Scientist: How does an antibody grip an exposed sheet where greasy and aromatic side chains lie among charged ones? That is the problem posed by this face of small ribosomal subunit protein bS6.

The target is: MRKYEMMVIIDPELKEEEIKNNIEKLKGIINKNEKGKIESIDEWGKRELAYEIKRKREGYYVIYYFESEPEILEDLKKELRLNKSFLRGLIVRR

The starting Fv is: VH: QITLKESGPTLVKPTQTLTLTCTVSGFSADGSLLHWIRQPPGKALEWLGVILGRNYKNYNAAFMSRLTITKDNSKNQVVLTMNNMDPVDTATYYCARFVLDVFALLYWGQGTLVTVSS VL: DIQMTQSPSSLSASVGDRVTITCKASQDIDQYLAWYQQKPGKAPKLLIYDADTRFTGVPDRFSGSGYGTDFTFTISSLQPEDIATYFCQQSQSYPYTFGQGTKLEIK

Backbone model:
């Protein structure tokens, strides 16, 4: 397994419960079939964006530190692309 | 307005330790992705490392043994320390802010020249 | 580490010319590529992010394209103020790596 960081921006206008559900959804993908493992999650919370993303001026920032097999990254990228609750996501190898 | 400013310029002798301070304004250093990058004369930029608030750090493996990046949130500063300097480390050193909403190094300091010579 | 190979290393062109610069990544970086302009004695300035998206206020003569490993930066009609070095940068993997740059001069 390799070490990764994932930085996501979640729609800040979602209710707190929905934000938590999206955080857990990405955790579930990472942990799928024991092919990944969460090291830690850092919730930065609402931050002002440098410019608008999808007509938003703020974003809810979450950083995941995890290890996984490479195929987990494809699942994460798909979720980030298809789920509109995520304004932006970036996965970086450590 | 958002600004970053590196200390210097600096002359160091071989084997000495370099310390550079980047003072930021218009945003809080705490909670910002702040990077150090250098550019040797006539060469490509080299990424040195990143620090985020709460002690998240990542260093380029080529420099990891002698590189430390720290943050002083009370002064709104990020600090680069590099041990055992060598003439090949002569470069312009930049601090920069990575902005996740564009996934790029959007704001750069003006850069500071570090010269390593006897 | 992901190596970024940029071509050409220098280029001389006339005002009004179409200028094309390429960047090749040694590994798949999806769309996580940025293009910067650096004028002598100045810090780099972001032009293009996500391979093809102009940053706010960047003139529309600047464009980018590509996905995966092969990327292209274009100036559709070169202007006198475009004298600079241009370089790409990947943000898919640490360490972040940069192309060696293309020095653009005007005839």
């Amino acid at each position: 397994m390799r070490k990764y960081e994932m930085m996501v921006i979640i729609d800040p206008e979602l209710k707190e419960e929905e934000i938590k559900n999206n955080i857990e959804k990405l955790k579930g993908i990472i942990n799928k079939n024991e092919k990944g493992k969460i090291e830690s999650i850092d919730e930065w919370g609402k931050r002002e964006l440098a410019y608008e993303i999808k007509r938003k001026r703020e974003g809810y920032y979450v950083i995941y530190y995890f290890e996984s097999e490479p195929e987990i990254l494809e699942d994460l990228k798909k979720e980030l692309r298809l789920n509109k609750s995520f304004l932006r996501g970036l996965i970086v190898r450590r | 307005q958002i600004t970053l400013k590196e200390s210097g310029p600096t002359l160091v002798k071989p084997t000495q330790t370099l310390t550079l301070t980047c003072t930021v304004s218009g945003f809080s250093a705490d909670g910002s992705l702040l990077h150090w990058i250098r550019q040797p004369p006539g060469k490509a930029l080299e990424w040195l490392g990143v620090i985020l608030g709460r002690n998240y750090k990542n260093y380029n493996a080529a420099f990891m043994s002698r590189l430390t990046i720290t943050k002083d949130n009370s002064k709104n500063q990020v600090v680069l320390t590099m041990n055992n300097m060598d003439p090949v480390d002569t470069a312009t050193y930049y601090c920069a802010r990575f902005v996740l909403d564009v996934f790029a190094l959007l704001y750069w300091g003006q850069g500071t020249l570090v010269t390593v010579s006897s | 580490d992901i190596q970024m190979t940029q071509s050409p290393s220098s280029l001389s062109a006339s005002v009004g010319d179409r200028v094309t610069i390429t960047c090749k990544a040694s590994q798949d970086i999806d769309q996580y590529l940025a293009w910067y302009q650096q004028k002598p004695g100045k810090a780099p300035k972001l032009l293009i992010y996500d391979a093809d998206t102009r940053f706010t206020g960047v003139p529309d003569r600047f464009s980018g394209s590509g996905y995966g490993t092969d990327f292209t930066f274009t100036i559709s009609s070169l202007q006198p103020e475009d004298i600079a070095t241009y370089f790409c940068q990947q943000s898919q993997s640490y360490p972040y790596t940069f192309g060696q740059g293309t020095k653009l001069e005007i005839k």

Colleague: It has to cover the nonpolar patches while accommodating their polar neighbours. All structures and binding effects here are predicted; none are measured. Numbering is sequential along each chain, and residues without a heavy-chain or light-chain label are the target's. Each trial is compared with the parent, the best design so far.

Scientist: Light-chain Tyr94, in CDR-L3, touches Val92 and makes a backbone hydrogen bond with Arg93. How does light-chain tyrosine 94 to phenylalanine fare?

Colleague: It is predicted to fare worse. No reliable pose emerges, so I can only infer that a polar group is useful here.

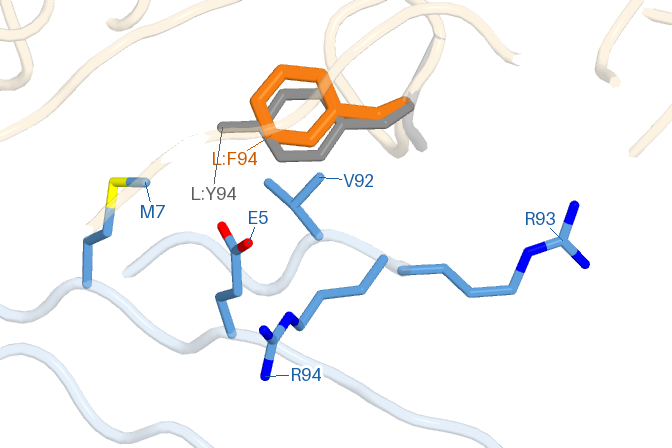
Light-chain tyrosine 94 to phenylalanine, overlaid on the parent's pose near Val92 and Arg93, with the old side chain gray, the new orange and target residues blue. In every panel, a dashed line is a polar contact in that particular model; the discussion ignores those that don't recur across predictions.

Scientist: Light-chain Tyr32, in CDR-L1, rests against Leu90. After light-chain tyrosine 32 to glutamate, does binding go down?

Colleague: Yes, predicted binding goes down. The pose is uncertain, but a carboxylate probably makes a poor substitute for a ring beside leucine.

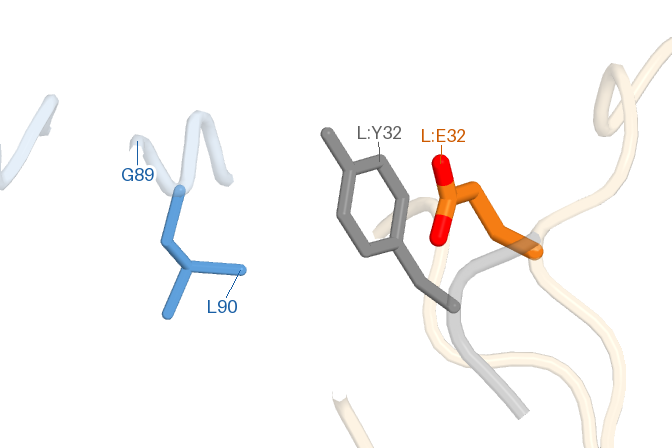
Light-chain tyrosine 32 to glutamate, near Gly89 and Leu90.

Scientist: Heavy-chain Tyr56, in CDR-H2, hydrogen-bonds to Glu5 and touches Tyr65, while heavy-chain Val102, in CDR-H3, meets Tyr51. Is heavy-chain tyrosine 56 to phenylalanine, with valine 102 to tryptophan, an upgrade?

Colleague: No, it's a predicted downgrade. With simultaneous mutations and no dependable pose, I can't assign the blame.

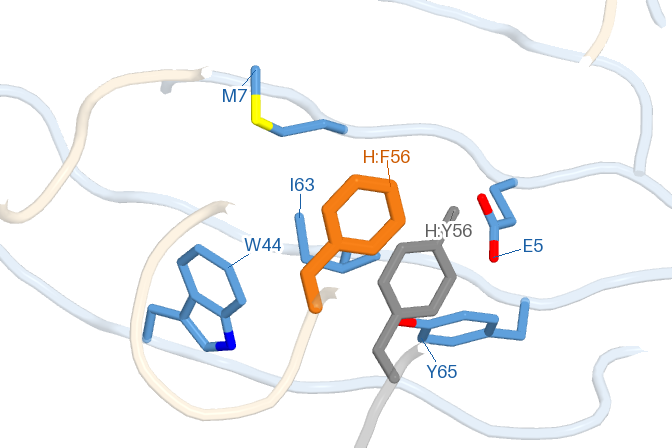
Heavy-chain tyrosine 56 to phenylalanine, near Glu5 and Tyr65.

Scientist: Take that same ring beside Glu5 and Tyr65. Does heavy-chain tyrosine 56 to asparagine do anything to binding?

Colleague: Yes, it greatly strengthens predicted binding, and this becomes the parent. The asparagine hydrogen-bonds to Asp42 and Tyr65, and light-chain Tyr94 gains contact with Arg94. A compact amide seems to suit this polar edge better than a bulky ring.

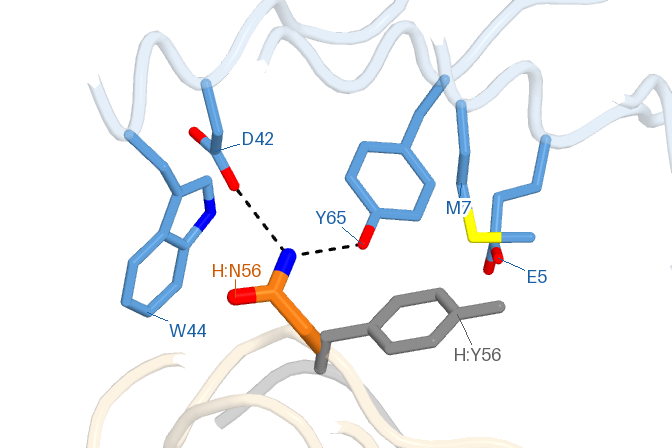
Heavy-chain tyrosine 56 to asparagine, near Glu5, Asp42 and Tyr65.

Scientist: Heavy-chain Leu52, in CDR-H2, leans on Trp44. If I introduce heavy-chain leucine 52 to histidine, does binding drop?

Colleague: No, it is expected to hold steady, so the parent stays. Histidine retains Trp44 and hydrogen-bonds to Glu5, and heavy-chain Leu33 also reaches Trp44. The new bond may only repay the cost of stripping water from polar groups.

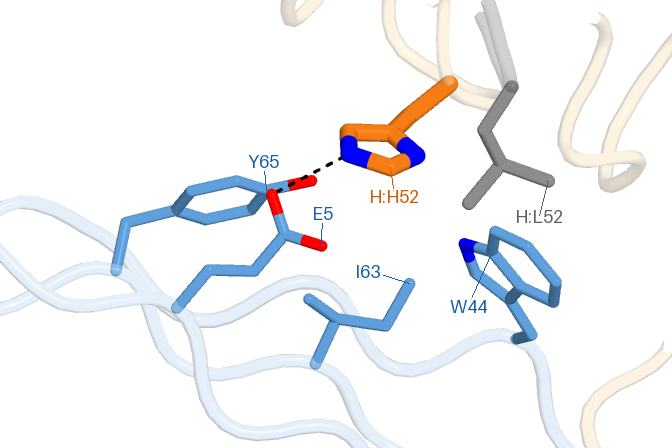
Heavy-chain leucine 52 to histidine, near Glu5 and Trp44.

Scientist: Heavy-chain Asn56 bonds to Asp42 and Tyr65, whereas heavy-chain Arg97, in CDR-H3, has no lasting target contact. How does heavy-chain asparagine 56 to isoleucine, with arginine 97 to lysine, fare?

Colleague: Worse, by prediction. Isoleucine touches Tyr65 without the hydrogen bonds, and lysine finds no steady partner. Losing the amide is a plausible cause, though the lysine could also disturb its loop.

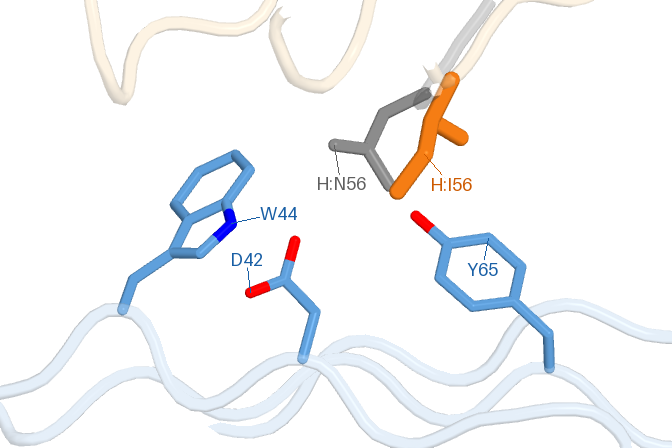
Heavy-chain asparagine 56 to isoleucine, near Asp42 and Tyr65.

Scientist: Heavy-chain Gly31, in CDR-H1, only grazes Trp44 and Arg47. After heavy-chain glycine 31 to aspartate, does binding fall?

Colleague: No, computed binding stays level, and the parent is unchanged. Aspartate forms a salt bridge with Arg47, and heavy-chain Leu33 meets Trp44. However, heavy-chain Leu52 loses Trp44 and heavy-chain Asn56 loses its Asp42 bond, so gains and losses may cancel.

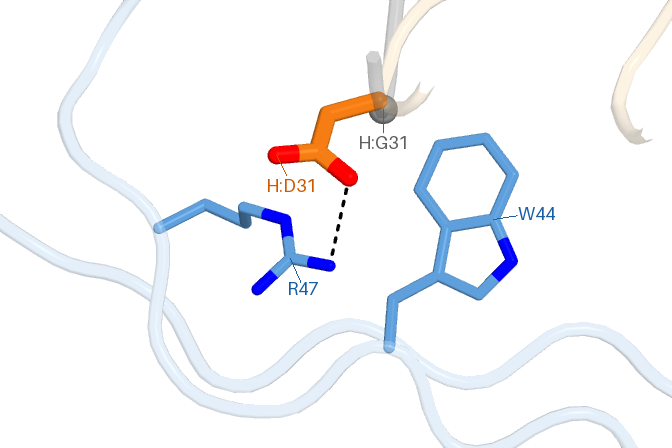
Heavy-chain glycine 31 to aspartate, near Trp44 and Arg47.

Scientist: Light-chain Gln92, in CDR-L3, pairs backbone to backbone with Arg93. Is light-chain glutamine 92 to phenylalanine an upgrade?

Colleague: No, it's a modelled downgrade. The backbone hydrogen bond survives, so the contacts don't explain the loss.

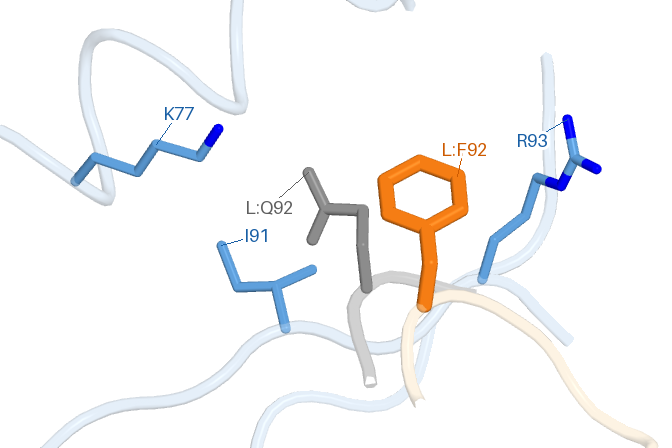
Light-chain glutamine 92 to phenylalanine, near Lys77, Ile91 and Arg93.

Scientist: In this parent, heavy-chain Asp101, in CDR-H3, touches Leu49 and Tyr51, and its backbone bonds to Arg88. Does heavy-chain aspartate 101 to proline affect binding at all?

Colleague: Yes, it strengthens predicted binding and is carried forward. Proline keeps the Arg88 bond and Tyr51, trading Leu49 for Ile9 and Ile53. Its nonpolar ring probably suits this greasy patch better than a charge, and may stiffen the loop.

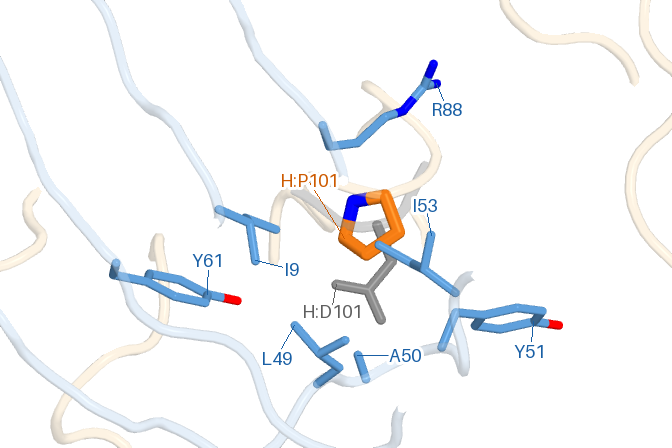
Heavy-chain aspartate 101 to proline, near Ile9, Tyr51, Ile53 and Arg88.

Scientist: Heavy-chain Gly31 now just brushes Trp44, Arg47 and Tyr61. If I introduce heavy-chain glycine 31 to tyrosine, does binding go down?

Colleague: No, it is predicted to go up, giving a new parent. The ring lies against Trp44 and Arg47, probably covering surface that glycine leaves open. Nearby contacts rearrange: heavy-chain Leu52 gains Glu5, while heavy-chain Asn56 loses its Asp42 bond, which therefore seems dispensable.

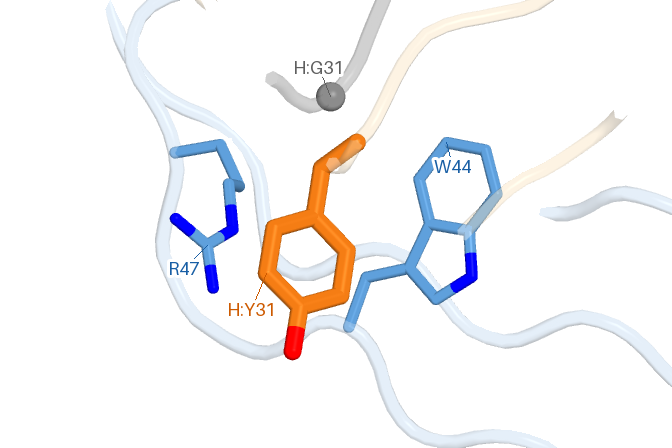
Heavy-chain glycine 31 to tyrosine, near Trp44 and Arg47.

Scientist: Heavy-chain Val102 still touches Tyr51. How does heavy-chain valine 102 to tryptophan fare alone?

Colleague: It is expected to fare worse. Tryptophan keeps that contact, but heavy-chain Pro101 loses Tyr51, heavy-chain Val99 loses Ala50 and heavy-chain Leu52 loses Glu5. The bulk likely displaces the loop.

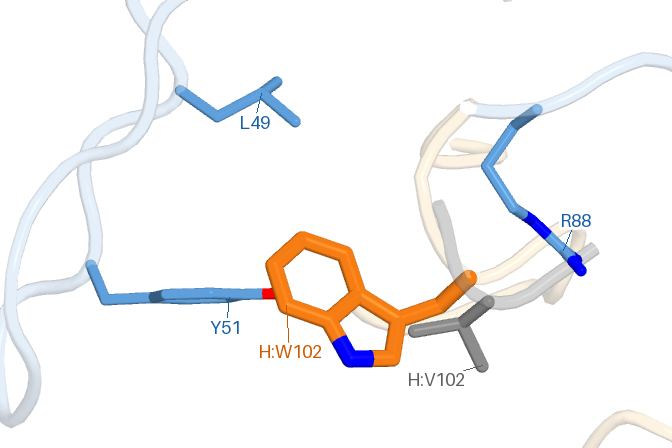
Heavy-chain valine 102 to tryptophan, near Leu49, Tyr51 and Arg88.

Scientist: Heavy-chain Tyr31 covers Trp44 and Arg47. After heavy-chain tyrosine 31 to tryptophan, does binding decline?

Colleague: No, predicted binding stays level, and tyrosine remains. Tryptophan meets the same partners, suggesting that the smaller aromatic already covers the useful surface.

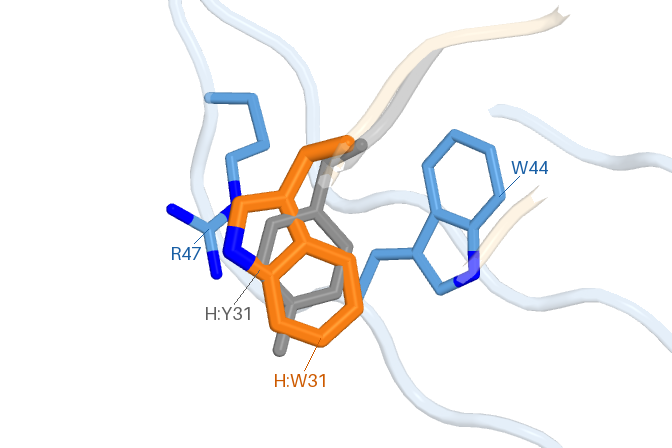
Heavy-chain tyrosine 31 to tryptophan, near Trp44 and Arg47.

Scientist: Light-chain Ser91, in CDR-L3, scarcely reaches Leu90 and Val92. Is light-chain serine 91 to arginine an upgrade?

Colleague: No, it's a predicted sideways move and isn't kept. Arginine reaches Leu90 while light-chain Tyr32 loses it, apparently exchanging one contact for another.

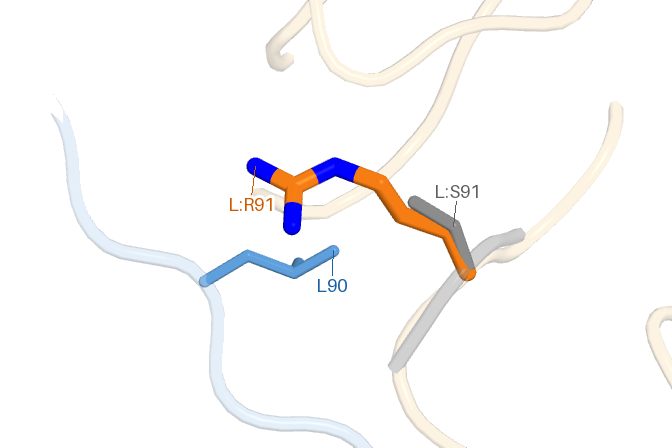
Light-chain serine 91 to arginine, near Leu90.

Scientist: Heavy-chain Leu52 touches Glu5 and Trp44, and heavy-chain Phe103, in CDR-H3, spans Arg88, Gly89 and Leu90. Does heavy-chain leucine 52 to isoleucine, with phenylalanine 103 to asparagine, do anything?

Colleague: Yes, the pair strengthens modelled binding and joins the parent. Isoleucine keeps Trp44, asparagine keeps Leu90, and heavy-chain Leu100 now settles against Arg88 and Leu90. Removing the ring may let the loop seat differently, but neither mutation can take the credit alone.

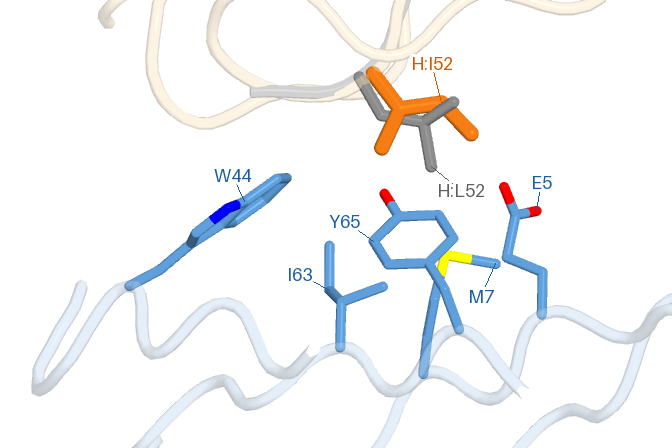
Heavy-chain leucine 52 to isoleucine, near Glu5 and Trp44.

Scientist: Light-chain Tyr94 now hydrogen-bonds to Glu5, touches Val92 and Arg94, and keeps its backbone bond with Arg93. If I introduce light-chain tyrosine 94 to asparagine, does binding drop?

Colleague: No, it is predicted to hold steady, so tyrosine stays. Asparagine retains Arg93 and Arg94 but loses Val92 and Glu5. Among other shifts, heavy-chain Asn58 takes up the bond to Glu5, which may compensate. Phenylalanine's earlier result hints that polarity matters more than the ring, although the parents differ.

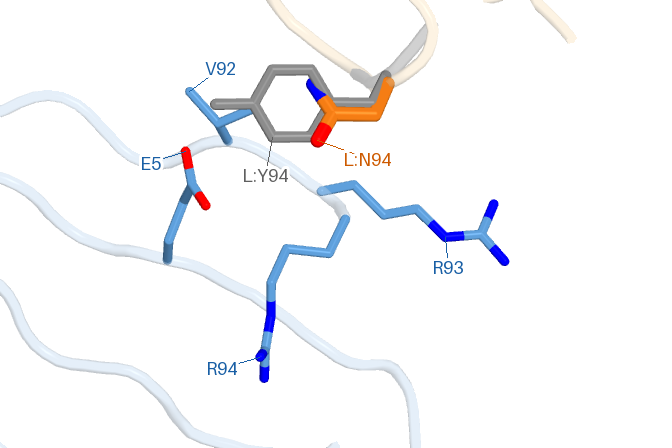
Light-chain tyrosine 94 to asparagine, near Glu5, Val92, Arg93 and Arg94.

Scientist: Heavy-chain Leu100, in CDR-H3, contacts Met7, Val8, Ile9, Tyr61, Arg88 and Leu90. Light-chain Phe55, in CDR-L2, touches Tyr51. How does heavy-chain leucine 100 to isoleucine, with light-chain phenylalanine 55 to leucine, fare?

Colleague: It is predicted to fare better, and both are kept. Isoleucine holds Met7, Ile9, Tyr61, Leu90 and a backbone bond to Arg88, while the new leucine retains Tyr51. Heavy-chain Phe98 takes over Met7 from heavy-chain Leu33, heavy-chain Leu106 reaches Tyr51, and light-chain Tyr32 bonds to Ile91's backbone. The altered shapes may let neighbours fit more closely, though their contributions can't be separated.

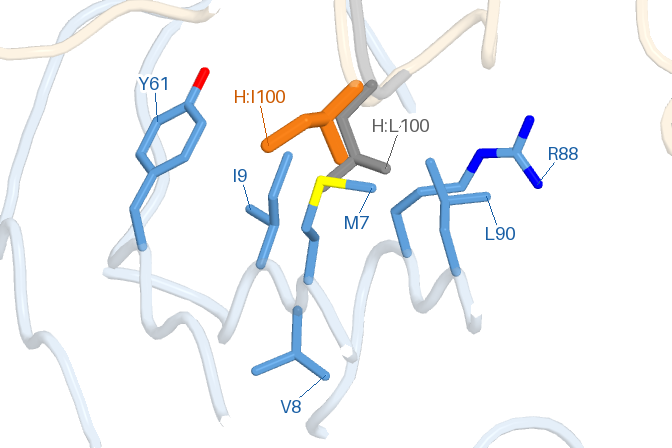
Heavy-chain leucine 100 to isoleucine, near Met7, Ile9, Tyr61 and Leu90.

Scientist: Which design comes out best overall?

Colleague: That last one, predicted to bind far better than the start, with a confidently modelled interface. It carries heavy-chain Tyr31, Ile52, Asn56, Ile100, Pro101 and Asn103, plus light-chain Leu55.

Its sequence is: VH: QITLKESGPTLVKPTQTLTLTCTVSGFSADYSLLHWIRQPPGKALEWLGVIIGRNNKNYNAAFMSRLTITKDNSKNQVVLTMNNMDPVDTATYYCARFVIPVNALLYWGQGTLVTVSS VL: DIQMTQSPSSLSASVGDRVTITCKASQDIDQYLAWYQQKPGKAPKLLIYDADTRLTGVPDRFSGSGYGTDFTFTISSLQPEDIATYFCQQSQSYPYTFGQGTKLEIK

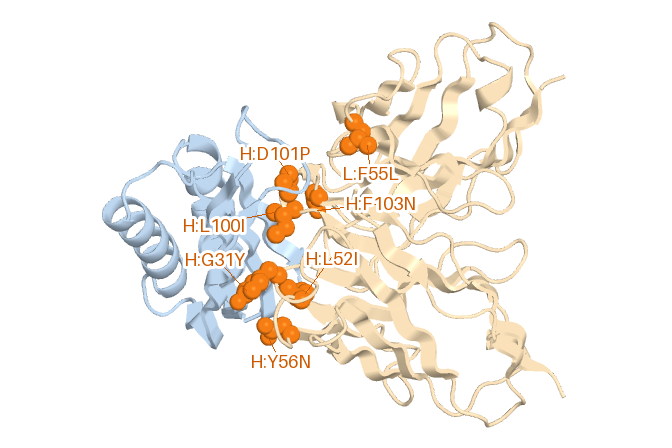
The whole final complex, with the target pale blue, the binder pale orange and side chains that differ from the start as orange spheres.

Scientist: So what does this target want from a binder?

Colleague: The predictions favor a largely nonpolar CDR-H3, with heavy-chain Phe98, Ile100, Pro101 and Val102 covering the patch formed by Met7, Ile9, Tyr51 and Leu90. They also favor an aromatic at heavy-chain 31 against Trp44 and Arg47, and a small amide at heavy-chain 56 beside Tyr65. Heavy-chain Ile52 with Asn103, and heavy-chain Ile100 with light-chain Leu55, are supported only as pairs.

Around that core, the modelled interface keeps backbone bonds to Arg93 and salt bridges from light-chain Asp30 to Lys77 and light-chain Asp50 to Arg88. The predictions argue against tryptophan at heavy-chain 102, glutamate at light-chain 32, and phenylalanine at light-chain 92 or 94. They tend to favor side chains that fit their surroundings, and an extra hydrogen bond or salt bridge alone need not help.